An isoleucine juts from a helix of our target, the acetolactate synthase small subunit, beside the open edge of a β-sheet. A 93-residue minibinder is modelled with one strand paired along that edge and its first helix over the isoleucine. All structures and binding outcomes here are computational estimates, and none has been measured.

Target sequence: MKRIITAIVYNHAGVLNRIISVLNRRQFNIESITVGEAEKDISHMTIVIQIENLAEAEQVIKQIHKQIEVLKASDITEEPHIERELALIKIHAPPSMRTEIHSLILPFRADIVDVGQKTLTIQVVGTQEKIRACIEILRPYGIKKIARTGITSLKRG

Starting binder: SRESEAVVEQRGVSISLILVDGKLTVTLRAEGSHPLEVYREALGDAAVEAIELYREQGIPLTEETKARIRRLFDHVFPRAVRRAERRARRRRH

Every edit is made in the binder, and each mutant is compared with the parent sequence, meaning the best design so far.

## Mutant 1

Q: Ile18 rests on target Leu88 and Ala147, while Thr27 hydrogen-bonds to target Thr34 and the Thr149 backbone. What does Ile18Glu + Thr27Ile do?

A: The mutant is predicted to bind far more weakly, with no reliable placement on the target. A charge against nonpolar residues and the loss of a hydroxyl are both plausible causes.

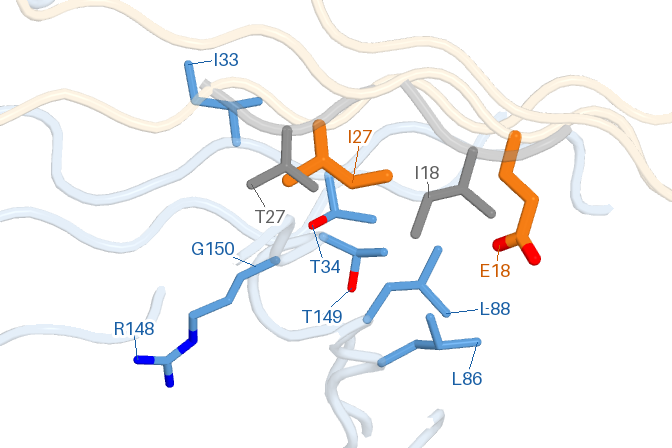
Ile18Glu + Thr27Ile (old side chains gray, new orange) with target Thr34, Leu88 and Thr149 (blue). Each close-up shows one of several predicted models, with close polar atoms joined by dashes; the text counts only contacts that most of the models share.

## Mutant 2

Q: Glu3 only grazes target Leu88, Val113 and Gln123. Does shortening it through Glu3Asp matter?

A: The edit is predicted to be harmless but no improvement, so the parent sequence stays. Asp3 makes no lasting contact, suggesting that this position contributes little.

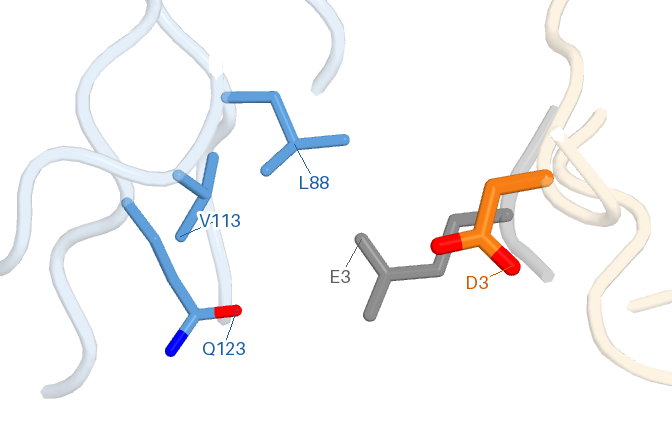
Glu3Asp with target Leu88, Val113 and Gln123.

## Mutant 3

Q: Leu43, in the first helix, lies against target Leu16, Asn17 and Ile20, the jutting isoleucine. How does Leu43Gly fare?

A: It is computed to be strongly unfavorable, and no convincing complex forms. Glycine probably leaves a hole in the packing and may also loosen the helix.

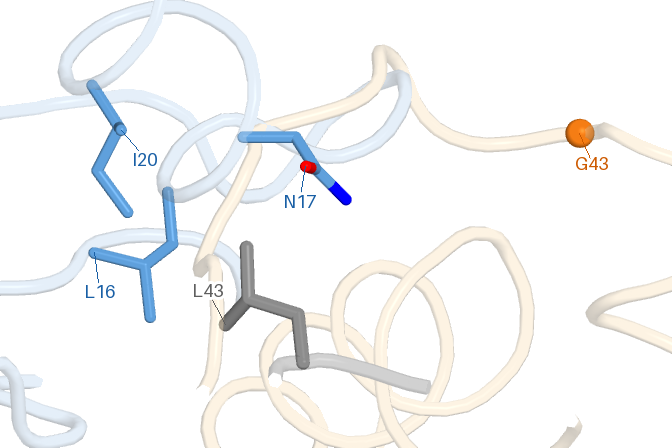
Leu43Gly, overlaid on the parent pose, with target Leu16, Asn17 and Ile20.

## Mutant 4

Q: Thr27 hydrogen-bonds from the third strand to target Thr34 and Thr149, and Arg70 brushes target Gly14. What follows from Thr27Ser + Arg70Ser?

A: This mutant is predicted to bind more tightly and becomes the parent sequence. Ser27 retains a hydroxyl and the same bonds, and Ser70 still brushes the glycine. The contacts do not explain the gain.

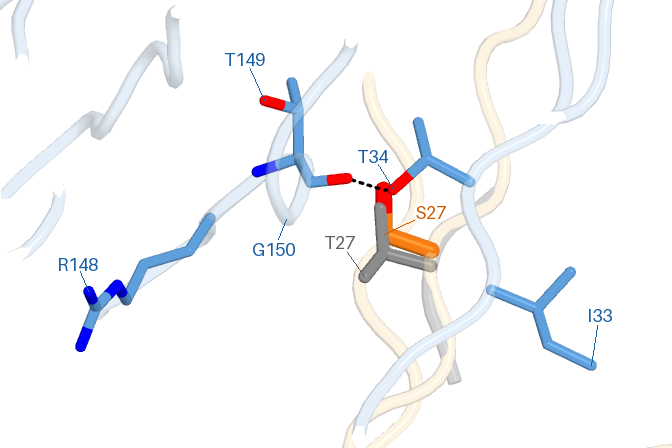
Thr27Ser with target Thr34 and Thr149.

## Mutant 5

Q: Leu43Met puts a flexible, unbranched chain where leucine meets target Leu16, Asn17 and Ile20. What is the effect?

A: The edit is predicted to be harmful. Met43 keeps target Leu16 and Asn17 but loses Ile20, so leucine's shape seems to matter along with its hydrophobicity.

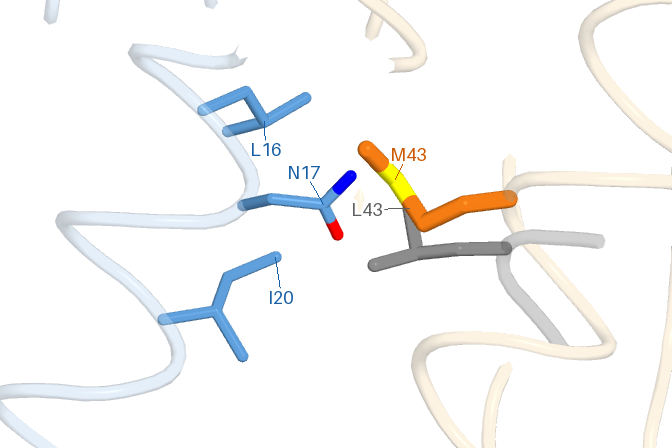
Leu43Met with target Leu16, Asn17 and Ile20.

## Mutant 6

Q: Val26, in the third strand, pairs backbones with target Val35 and touches target Leu16. What happens with Val26Trp?

A: The mutant is predicted to bind much more weakly and finds no dependable pose. The large indole probably lacks room between the paired strands and the target helix.

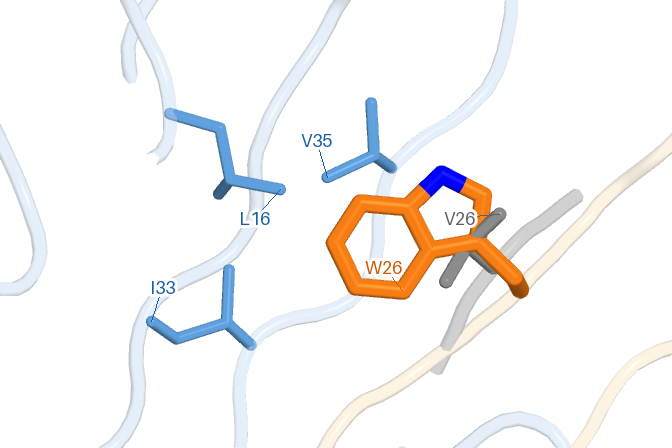
Val26Trp with target Leu16, Ile33 and Val35.

## Mutant 7

Q: Glu5, in the first strand, sits on target Leu88 and Ala147. How does Glu5Met compare?

A: It is computed to be favorable and is carried forward. Met5 touches the same residues, and an uncharged chain likely suits these nonpolar partners better than a carboxylate.

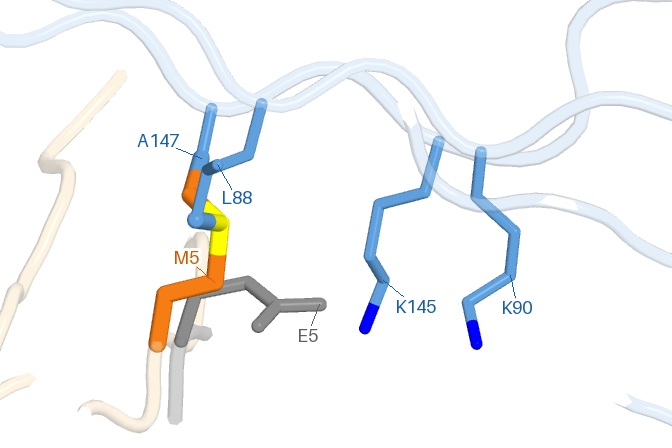
Glu5Met with target Leu88 and Ala147.

## Mutant 8

Q: Met5 covers target Leu88 and Ala147, and Leu43 meets target Asn17 and Ile20. What about Met5Leu + Leu43Asn?

A: The pair is predicted to be very harmful, leaving no trustworthy complex. Earlier losses at position 43 make the polar asparagine the likelier cause, though neither edit is tested alone.

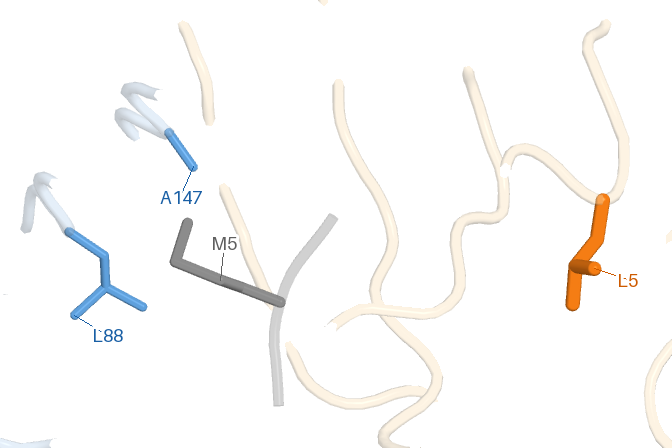
Met5Leu, overlaid on the parent pose, with target Leu88 and Ala147.

## Mutant 9

Q: Arg29 forms a salt bridge with target Glu85 and lies against target Gly150 and the like-charged Arg148. Does Arg29Lys change anything?

A: The mutant is predicted to bind about as tightly, and arginine stays. Lys29 keeps these contacts and adds target Thr149, so either positive side chain appears to serve.

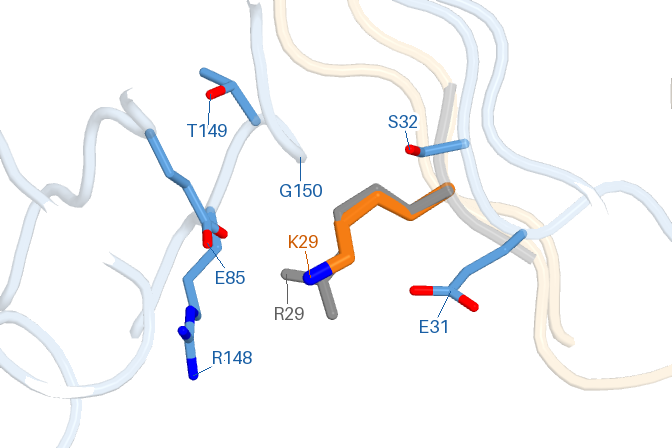
Arg29Lys with target Glu85, Arg148, Thr149 and Gly150.

## Mutant 10

Q: Tyr39 reaches from the first helix to target Ile20, Asn24 and Ile30. What does Tyr39Val do?

A: It is computed to be highly unfavorable, with no credible docking. Valine is probably too short to fill the ring's space, and it is a poor helix former.

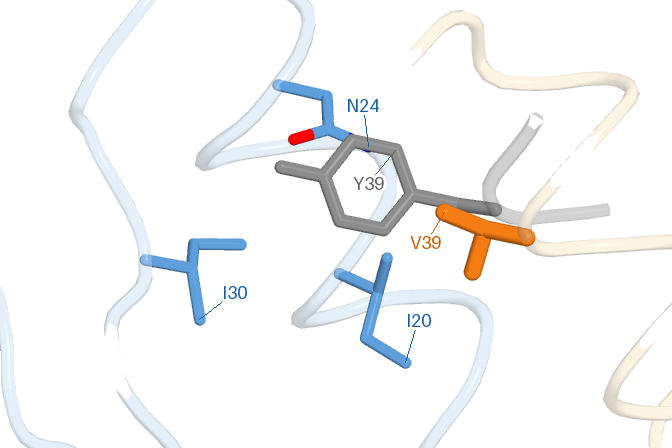
Tyr39Val with target Ile20, Asn24 and Ile30.

## Mutant 11

Q: Leu28 pairs backbones with target Ile33 and leans on target Ile20. How does Leu28Tyr fare?

A: This mutant is predicted to bind far more weakly. Tyr28 touches target Ile20, Ile30 and Ile33, but binder His34, Tyr39 and Leu43 lose target Asn24, Ile30 and Ile20, respectively. The ring seems to gain contacts by displacing its neighbors.

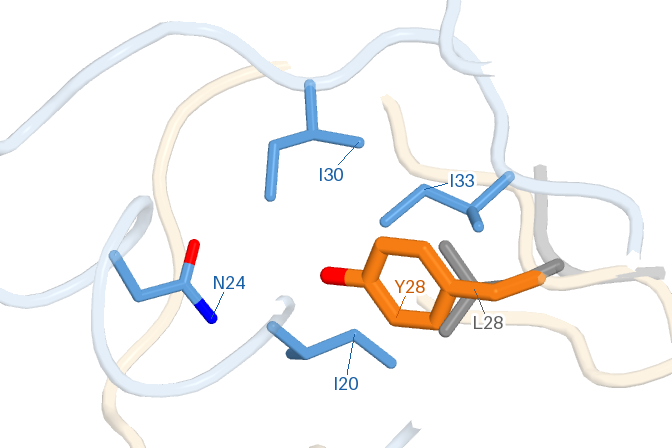
Leu28Tyr with target Ile20, Asn24, Ile30 and Ile33.

## Mutant 12

Q: Arg40, in the first helix, just skims target Asn17. What comes of Arg40Pro?

A: The edit is predicted to be severely harmful. Pro40 holds no stable contact, and binder His34, Leu36 and Tyr39 lose target Asn24, Ser21 and Ile30, respectively. Proline lacks a backbone NH and likely distorts the helix that positions them.

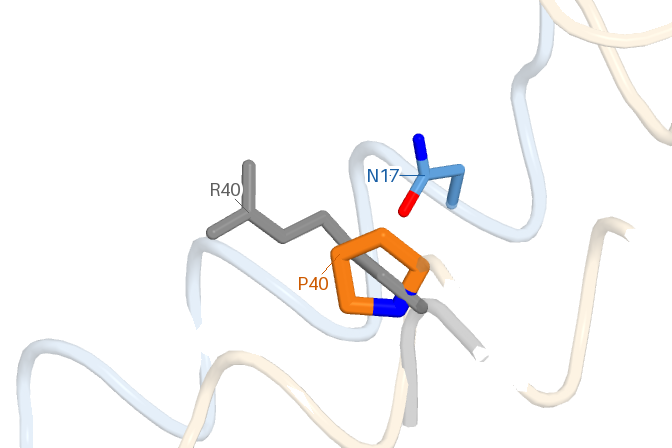
Arg40Pro with target Asn17.

## Mutant 13

Q: Ala30 pairs backbones with target Glu31, and Leu72, in the second helix, touches target Val35. What does Ala30Ser + Leu72Ile bring?

A: The pair is predicted to be helpful, and both edits join the parent sequence. Ser30 keeps its pairing, while Ile72 adds packing against target Leu16 and backbone bonds to target Val15 and Leu16. Binder Ser70 and Asp74 gain backbone bonds to target Gly14 and Asn17. The helix end may seat better, though neither edit can be credited alone.

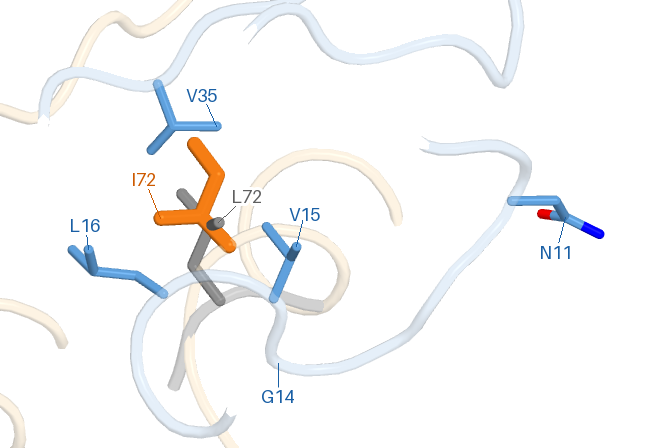
Leu72Ile with target Gly14, Val15, Leu16 and Val35.

## Mutant 14

Q: Leu36, in the first helix, lies over the target's polar Ser21 and Asn24. How does Leu36Lys compare?

A: The mutant is predicted to bind more weakly. Lys36 hardly reaches target Asn24, perhaps because its charged tip prefers water to the surface that leucine covers.

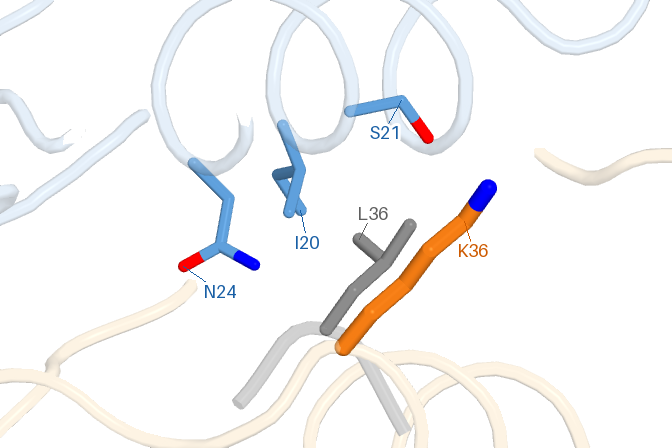
Leu36Lys with target Ser21 and Asn24.

## Mutant 15

Q: Met5 contacts target Leu88 and Ala147, and Val26 meets target Leu16 and Val35. What follows from Met5Asn + Val26Tyr?

A: The pair is computed to be strongly unfavorable. Asn5 loses target Ala147, and although Tyr26 keeps its partners, binder Ser27 loses its bond to target Thr34. Crowding would echo Val26Trp, but the polar Asn5 may share the blame.

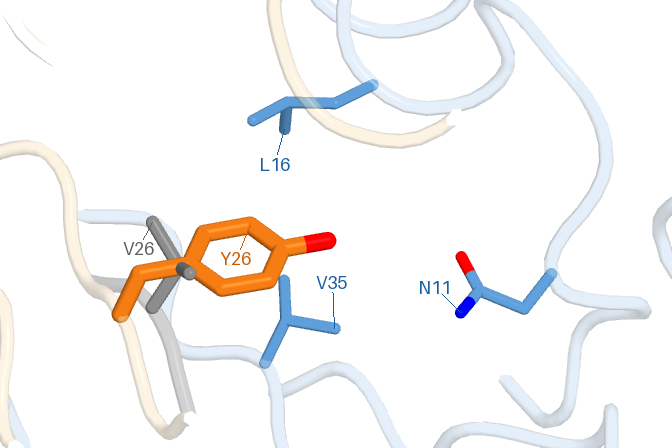
Val26Tyr with target Asn11, Leu16 and Val35.

## Mutant 16

Q: Leu28Asn places an amide of similar size where leucine meets target Ile20 and pairs with target Ile33. What is the result?

A: The edit is predicted to be very harmful, and the binder has no well-defined position. Burying a polar group against isoleucine is probably costly.

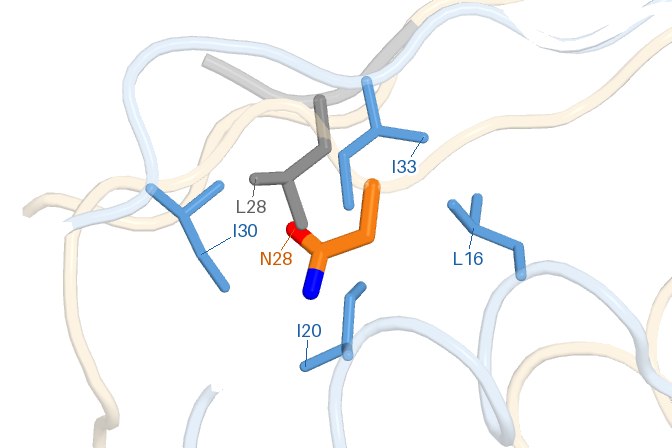
Leu28Asn, overlaid on the parent pose, with target Ile20, Ile30 and Ile33.

## Mutant 17

Q: Ser16, in the second strand, hydrogen-bonds to the backbone of target Arg148. What does Ser16Val do?

A: The mutant is predicted to bind more tightly, and the edit is kept. Val16 trades that bond for packing against target Thr149. Valine's preference for strands may also help.

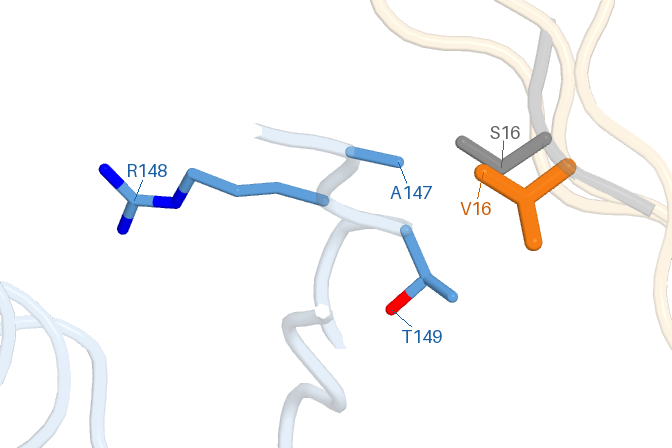
Ser16Val with target Ala147, Arg148 and Thr149.

## What the predictions favor

The best design combines Glu5Met + Ser16Val + Thr27Ser + Ala30Ser + Arg70Ser + Leu72Ile and is predicted to bind far more tightly than the start.

Final binder: SRESMAVVEQRGVSIVLILVDGKLTVSLRSEGSHPLEVYREALGDAAVEAIELYREQGIPLTEETKARISRIFDHVFPRAVRRAERRARRRRH

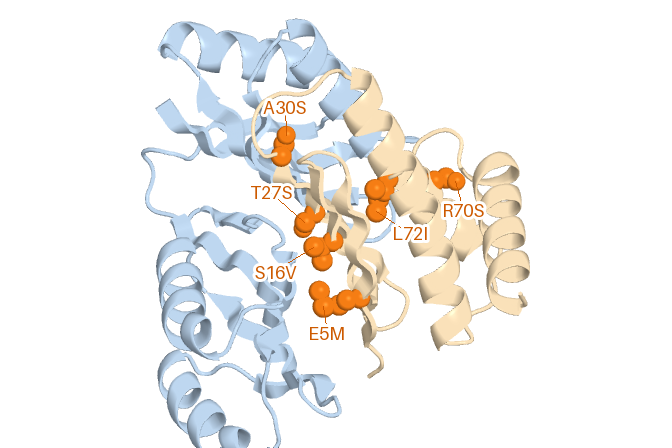
The final complex, with the target pale blue, the binder pale orange and side chains that differ from the start as orange spheres.

The predictions favor a binder strand, positions 26 to 30, paired with the target edge from Glu31 to Val35. Around target Leu16 and Ile20 they prefer closely fitted hydrophobic side chains: a compact valine at binder position 26, leucines at 28 and 43, and tyrosine's ring at 39, with Leu36 alongside.

On the target patch around Leu88 and Thr149, they favor the binder's nonpolar Met5 and Val16. The best model also keeps a small hydroxyl at binder position 27 and a positive charge at 29, while the backbone of 70 to 72 bonds to the start of the target helix.

The predictions argue against large rings at binder positions 26 and 28, polar or charged replacements for the packing leucines, shrinking 39 or 43, and proline within the first helix, even at a position that scarcely meets the target.